A methionine lay at the centre of this helical site, with other greasy side chains beside it and charged ones around the rim. It belonged to our target, a hemerythrin-like domain-containing protein from a hydrothermal vent metagenome.

Target sequence: MFDFLFPSKNKQLVKKWIKEHRKIVSLANAIIEAYKKGDLKKAKKRLNQLNNLTIEHLMQEDLSFYKLKKNSNKLEVETIEKITEFTDTFGGTKVTLMNFISKYAKPNVELDKEFINTFKILAGILVERIQFEESNLYQALIKE

We began with this 74-residue minibinder: MRPLSPSSLTAYALYALARVRRRGPGAEAILEVMRELWQAADGEFDDELAEVLQALYPLYKEAKRREERERDRD

Backbone model:
């Protein structure tokens, strides 16, 4: 149970999310590598792991930002502006990413050329989101 | 405050409760229900969805811990 209105907990939360980012990137790379080697069973297994980790991470993160914005009078204006910029920039691609990963994680869906070409694009966007979070948003949250 | 979309969110909340009660569904089933609720809301939050997901998340984490302990014993 997290209460994100207490700034003393933000450092712990940011550390947890950065650790999850490293796991997410590692899984994405493992999927690409397994596909390149033709090991589609391994790629599917890693995709299922990514599906679960990504939804858990994104949901917890966005829920935290929702609660923070709702109580914005306790936050610095700069922090609110960073949360708003983040939401405006990456909100739409989150849904696309979640739907894509969950579709191809199903056991009856083949990991074909369309999959890997689209996955590489979405993984790149996920990395951009992670970089924005770690360089801008998380730094503002730590200083609260 | 806007009322929730009753056909989608309420139906998924009732579905979530039924799945949890029916046989104590595994961690992945709980996470799937949470994902379905969030996707039905287009990845956005209002107060009711936030409360539902906050209530489901500890159940998910407890199921996940239980399953990891059972796996480690085997």
């Amino acid at each position: 149970m997290f209460d994100f209105l207490f700034p003393s907990k933000n450092k712990q939360l940011v550390k947890k999310w950065i650790k999850e980012h490293r796991k997410i990137v590692s899984l994405a790379n493992a999927i690409i590598e397994a596909y390149k080697k033709g090991d589609l069973k391994k790629a599917k297994k890693r995709l299922n792991q990514l599906n679960n980790l990504t939804i858990e991470h994104l949901m917890q993160e966005d829920l935290s930002f929702y609660k923070l914005k709702k109580n914005s009078n306790k936050l610095e204006v700069e922090t609110i502006e960073k949360i708003t910029e983040f939401t405006d920039t990456f909100g739409g691609t989150k849904v696309t990413l979640m739907n894509f990963i969950s579709k191809y994680a199903k056991p009856n869906v083949e990991l074909d050329k369309e999959f890997i070409n689209t996955f590489k694009i979405l993984a790149g966007i996920l990395v951009e989101r992670i970089q924005f979070e770690e360089s801008n948003l998380y730094q503002a949250l730590i200083k609260e | 405050m806007r009322p929730l979309s009753p056909s989608s969110l309420t139906a998924y909340a009732l579905y979530a409760l039924a799945r949890v009660r029916r046989r104590g569904p595994g961690a992945e089933a709980i996470l799937e229900v949470m994902r379905e609720l969030w996707q039905a809301a287009d990845g956005e939050f209002d107060d009711e969805l936030a409360e539902v997901l906050q209530a489901l998340y500890p159940l998910y984490k407890e199921a996940k811990r239980r399953e990891e302990r059972e796996r480690d014993r085997d």

The structures and outcomes here were all computed, and none was measured.

The binder's second and third helices, and the loop between them, faced the target. Binder Trp38 sat among that methionine, Met59, and the target's Ile55, Leu58, Asp62, Lys94 and Met98. Binder Leu31 lay on one flank, and binder Phe45 and Asp47 on the other. Each mutant of the binder was compared with the best design so far, which I'll call the reference.

## Mutant 1

E28Q+E32D+K61R+K64R enhanced predicted binding. Binder Glu28 had only brushed target Asn52, whereas glutamine hydrogen-bonded to it. Arg64 kept the lysine's salt bridge to target Glu56, and binder positions 32 and 61 had no lasting contact before or after. The new bond may have helped, but no mutation was tested alone. This became the reference.

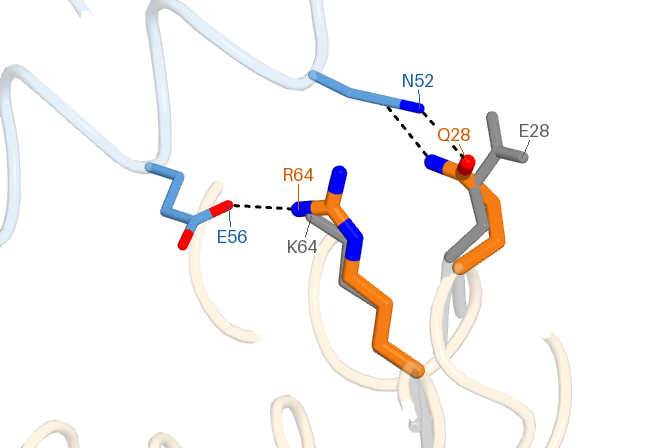
K64R and E28Q with target Glu56 and Asn52; in the close-ups, old side chains are gray, new ones orange and target residues blue. Only one of the repeated predictions is pictured each time, with dashes for its possible hydrogen bonds; the description keeps to bonds found in a majority of the models.

## Mutant 2

With Q54K+Y60N in place, the binder was predicted to underperform the reference. Binder Gln54 had touched target Leu63 and hydrogen-bonded to Lys67, and lysine instead put one positive charge beside another. Binder Asn60 lost the tyrosine's packing and hydrogen bond with target Glu56. Either could have hurt, and both were dropped.

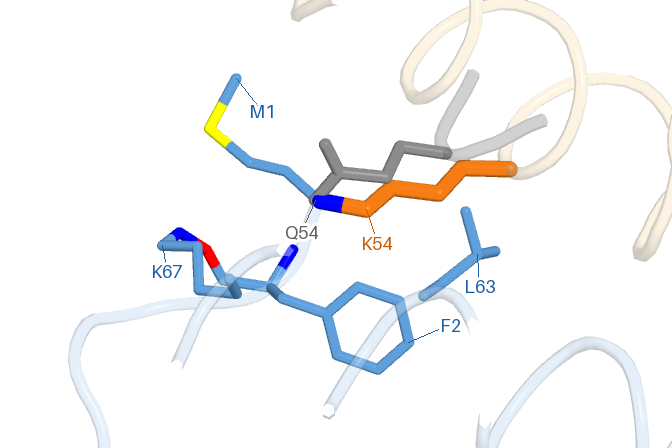
Q54K with target Leu63 and Lys67.

## Mutant 3

G24R loosened the binder's modelled hold. Neither residue at this loop position made steady contact with the target, and contacts elsewhere were both gained and lost, so there was no clear explanation. Perhaps the loop needed glycine's backbone freedom. The glycine stayed.

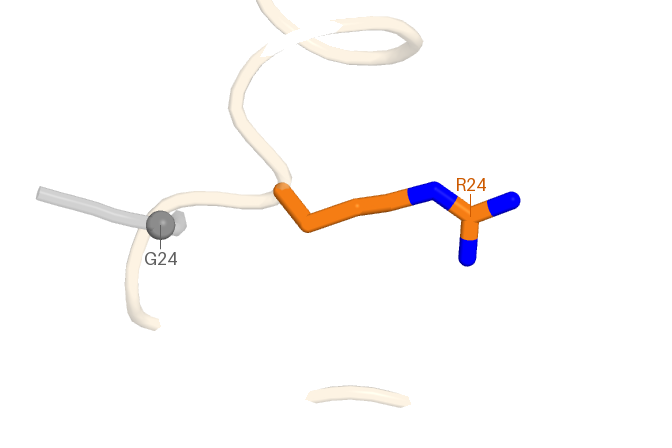
G24R, with no target residue close enough to be drawn.

## Mutant 4

Variant W38K came out as strongly affinity-lowering in the prediction, which no longer placed the binder with confidence. The tryptophan's broad ring had spread across the target's Ile55, Leu58, Met59 and Met98. A slim, charged lysine presumably could not cover that nonpolar surface, and the reference was retained.

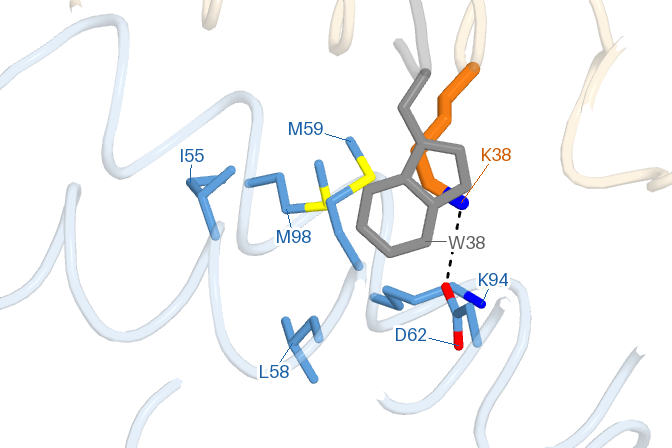
W38K with target Ile55, Leu58, Met59, Asp62, Lys94 and Met98.

## Mutant 5

The binder bearing D42S was expected to stick about as well as the reference. Aspartate and serine alike just grazed target Val95, suggesting that the charge at this loop position mattered little. The mutation was not carried forward.

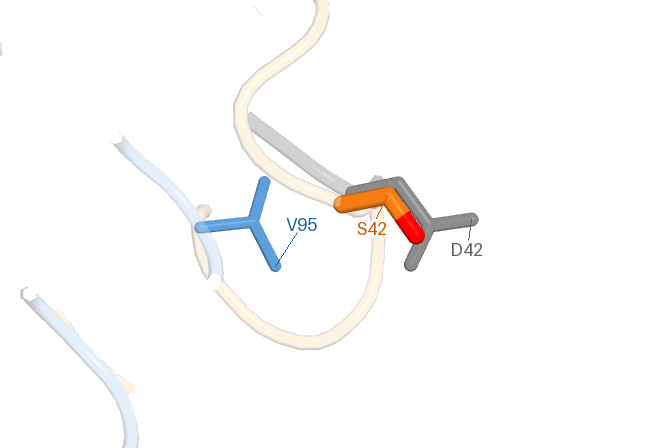
D42S with target Val95.

## Mutant 6

The sequence containing L31V+D46S+A50V was predicted to bind far more loosely, and had no reliable docked position. In the reference, binder Leu31 rested on target Asn52 and Ile55, while Ala50 lay against target Tyr66 and Asp46 skimmed it. Valine is shorter than leucine and less suited to helices, but I could not assign blame within this trio. It was discarded.

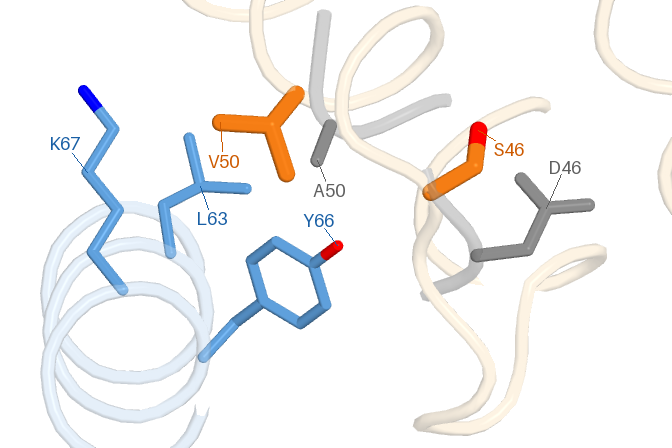
A50V and D46S with target Leu63, Tyr66 and Lys67.

## Mutant 7

Q39L+A50V+Q54E enhanced computed binding. Binder Leu39 traded the glutamine's hydrogen bond to target Asn99 for packing against Lys94, Val95 and Met98. Binder Val50 reached target Leu63 as well as Tyr66, and binder Glu54 formed a salt bridge with target Lys67. Each suited its surroundings, though their shares of the gain were unknown.

This became the reference, even without binder Gln28's bond to target Asn52. Since valine was acceptable at position 50 here, suspicion for the previous result shifted toward L31V or D46S.

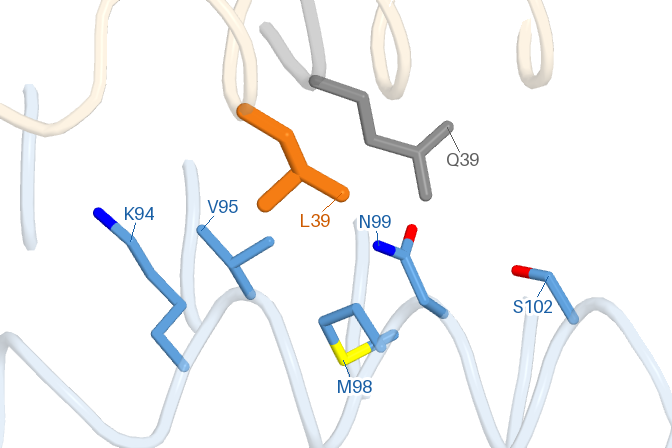
Q39L with target Lys94, Val95, Met98, Asn99 and Ser102.

## Mutant 8

With P58A in place, the binder appeared to outbind the reference in the model. Neither residue had a steady partner on the target. Proline, however, interrupts a helix's backbone hydrogen bonds, so alanine may have steadied the third helix. Consistent with that, neighbouring binder Tyr57 now touched target Met59. The reference took on Ala58.

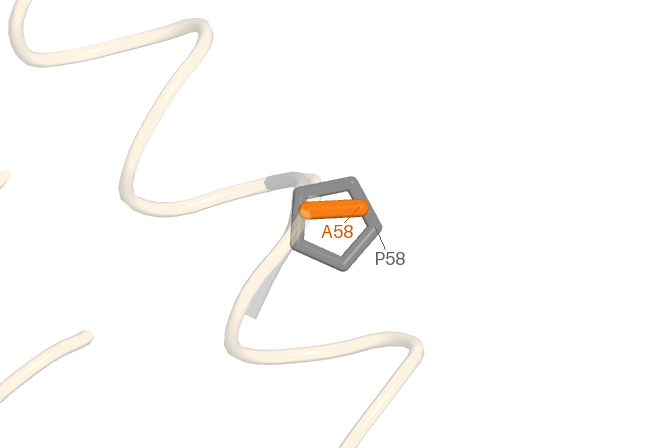
P58A, with no target residue within drawing range.

## Mutant 9

Once L31R+R35H+Y57K was present, the predicted hold loosened sharply. Binder Arg31 still touched target Ile55, but brought a charge to that greasy spot. His35 kept the arginine's contact with Ile55 and hydrogen-bonded to target Ser102. Lys57 stayed on target Met59 and bonded to Gln60, but lost the tyrosine's hydrogen bond to Glu56. Plenty of contacts survived, so their chemistry may have mattered more than their presence. None of the three was kept.

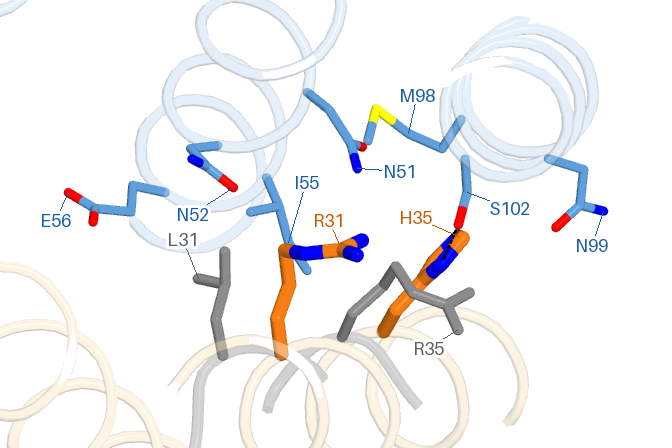
L31R and R35H with target Asn51, Asn52, Ile55 and Ser102.

## Mutant 10

Variant Q28R+L31K+R35N was also predicted to be strongly affinity-lowering. Binder Lys31 hydrogen-bonded to target Asn52 but left Ile55. Binder Asn35 kept Ile55 without reaching target Ser102, and Arg28 found no steady partner. A polar bond was probably a poor trade for leucine's packing, although position 35 had changed again too. The reference stood.

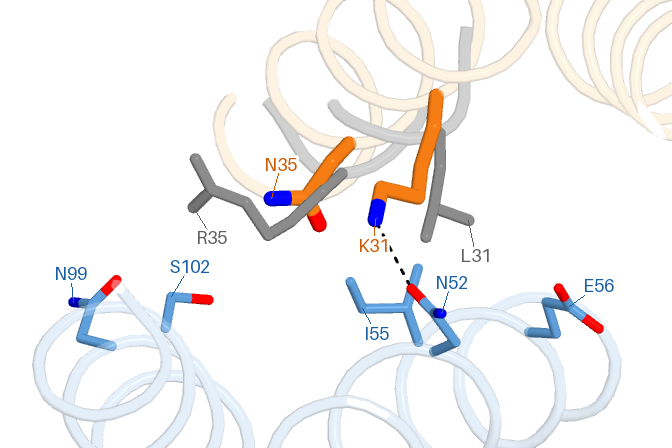
L31K and R35N with target Asn52, Ile55 and Ser102.

## Mutant 11

The binder bearing L39I+F45M stuck less well than the reference in the prediction. Binder Phe45 had spanned target Asp62, Leu63 and Tyr66, but methionine kept only Tyr66. At position 39, isoleucine touched target Val95 instead of Met98. Both replacements were hydrophobic, so shape seemed to matter as well as greasiness. The pair was set aside.

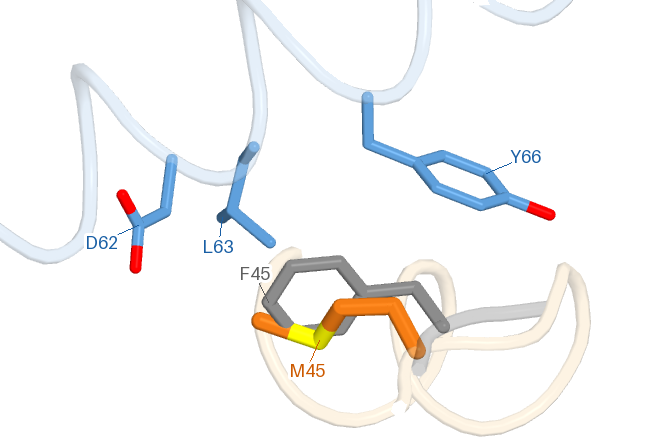
F45M with target Asp62, Leu63 and Tyr66.

## Mutant 12

The sequence containing L39Y+D47E+R64H bound much more loosely in the model. Binder Tyr39 stayed on target Met98 and added a hydrogen bond to its backbone. Glu47 preserved the salt bridge to target Lys70 and the backbone bond to Tyr66, but lost the aspartate's other bond to Tyr66. Shorter, mostly neutral His64 gave up the salt bridge to target Glu56. Those losses, or the tyrosine's bulk, could have been responsible, and we kept the reference.

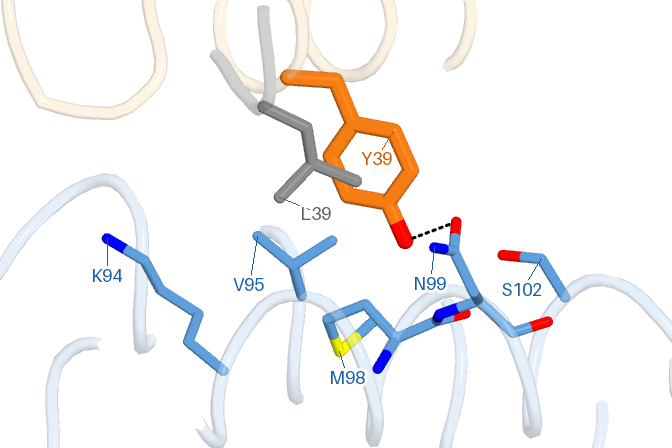
L39Y with target Lys94, Val95, Met98, Asn99 and Ser102.

## Mutant 13

L4M+Y57N enhanced predicted binding. Binder position 4 had no steady target contact either way. Asn57 no longer reached target Gln60, but kept the tyrosine's hydrogen bond to Glu56 and its packing on Glu56 and Met59. Binder Arg61 now formed a salt bridge with Glu56, while Tyr60 lost its hydrogen bond there. The smaller residue may have made room for the arginine, though Met4's role was untested. Both mutations entered the reference.

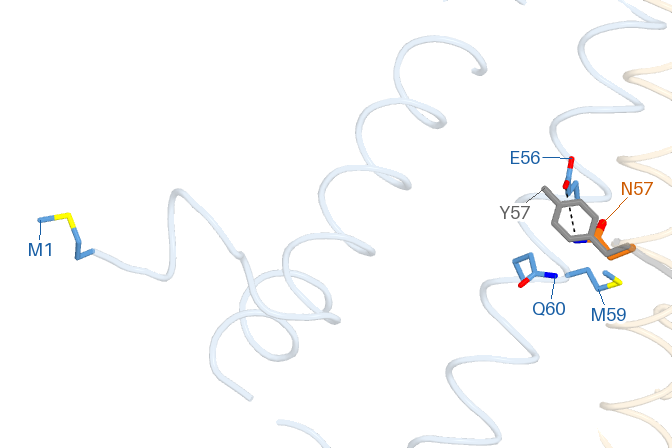
Y57N with target Glu56, Met59 and Gln60.

## Mutant 14

With W38F+N57H in place, the binder was expected to fall short of the reference. Binder Phe38 retained most of the tryptophan's packing but missed target Ile55, and had no ring NH to hydrogen-bond to target Asp62. Binder His57 kept the asparagine's contacts and added target Gln60, yet the bridge from binder Arg61 to target Glu56 disappeared. Either loss was a plausible cause, and neither mutation was adopted.

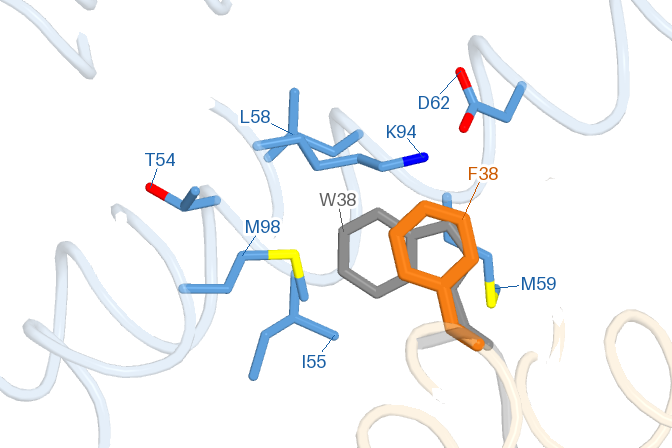
W38F with target Ile55, Leu58, Met59, Asp62, Lys94 and Met98.

## Mutant 15

With D47Q+N57R present, the computed hold stayed about the same. Binder Gln47 lost the aspartate's bonds to target Tyr66 and had a hydrogen bond to Lys70 in place of the salt bridge. Binder Arg57 gained a salt bridge to target Glu56 and a hydrogen bond to Gln60, but approached the like charge of target Lys16. Gains and losses may have cancelled. The reference was unchanged.

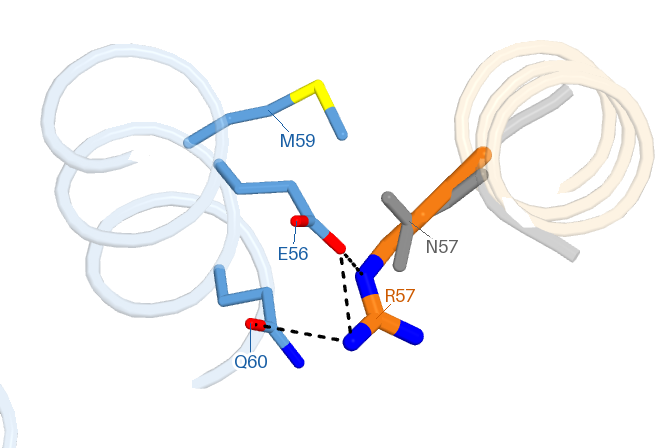
N57R with target Glu56, Met59 and Gln60.

## Mutant 16

Variant Q28H+L31D+G43R+R61M was modelled as strongly affinity-lowering. Binder Asp31 scarcely reached target Ile55, Met61 touched target Glu56 without the arginine's salt bridge, and His28 made no lasting contact. Unlike the glycine, binder Arg43 reached the target, bonding to the backbone of Thr87 and pairing with Asp88. That did not rescue the mutant, which perhaps suffered from the charge at position 31, and it was dropped.

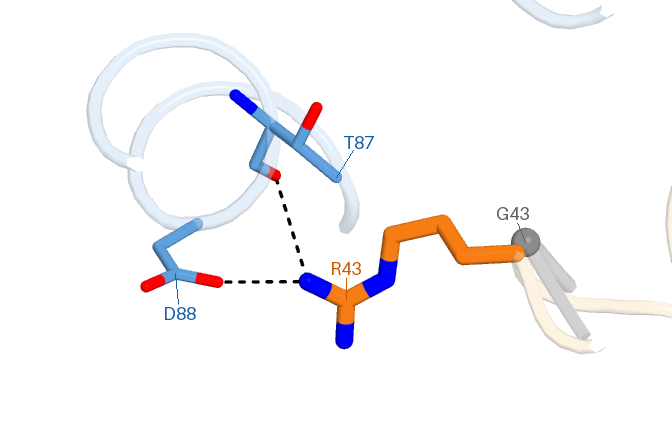
G43R with target Thr87 and Asp88.

## Mutant 17

The binder bearing W38E+G43E+D47I was predicted to stick far worse than the reference, with no trustworthy placement on the target. Glutamate replaced the central binder tryptophan, in mostly nonpolar surroundings and near the negative target Asp62. Binder Ile47 could not reproduce the aspartate's salt bridge to target Lys70, and Gly43 had made no steady contact. Given W38K, losing the tryptophan may have been enough. The reference remained.

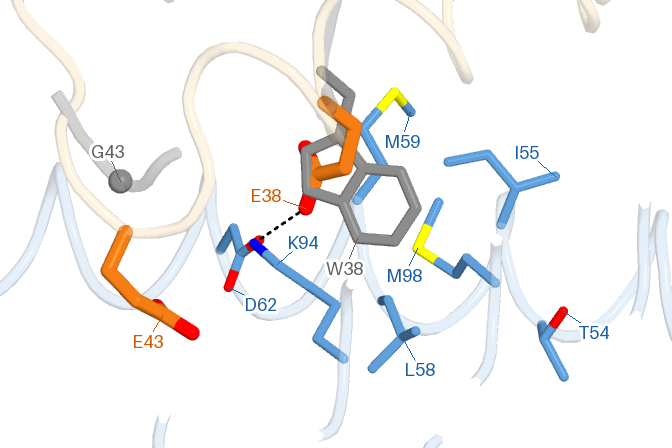
W38E and G43E with target Ile55, Leu58, Met59, Asp62, Lys94 and Met98.

## What this target wanted

The best design was mutant 13, which carried L4M+E28Q+E32D+Q39L+A50V+Q54E+Y57N+P58A+K61R+K64R. Its interface was modelled with confidence, and its predicted binding was far better than the start's.

Final sequence: MRPMSPSSLTAYALYALARVRRRGPGAQAILDVMRELWLAADGEFDDELVEVLEALNALYREARRREERERDRD

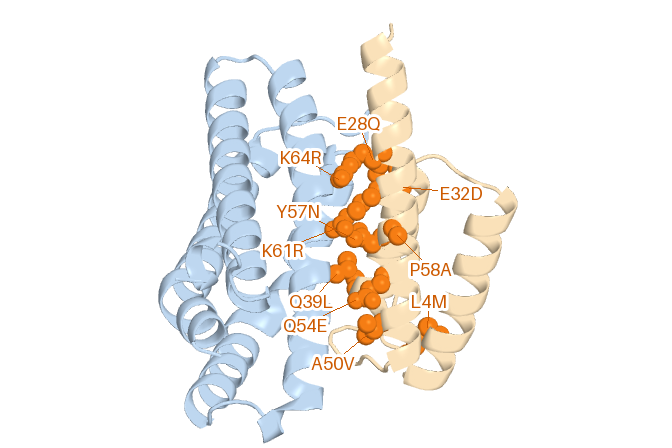
The whole final complex, with the target pale blue, the binder pale orange and side chains that differ from the start as orange spheres.

The predictions favoured a hydrophobic centre built on binder Trp38, which covered target Ile55, Leu58, Met59 and Met98 and hydrogen-bonded to Asp62. Around it, they favoured binder Leu31 on target Ile55, Leu39 by Val95 and Met98, and Phe45 and Val50 on Leu63 and Tyr66. Binder Met34 and Leu53, both on target Met59, were never varied.

At the rim, they favoured complementary charges: binder Asp47 facing target Lys70, Glu54 facing Lys67, and Arg61 and Arg64 facing Glu56. Binder Arg35 linked target Ile55 and Ser102, while position 57 accommodated a small polar asparagine. Much of this evidence came from combined mutations, so individual preferences remained tentative.

The predictions argued against a charge at binder position 38, proline at 58 and arginine in place of Gly24. Less directly, they argued against a positive charge facing target Lys67 and against replacing binder Leu31, since every mutant that did so fared far worse. New polar contacts at the edge did not appear to make up for a disturbed hydrophobic centre.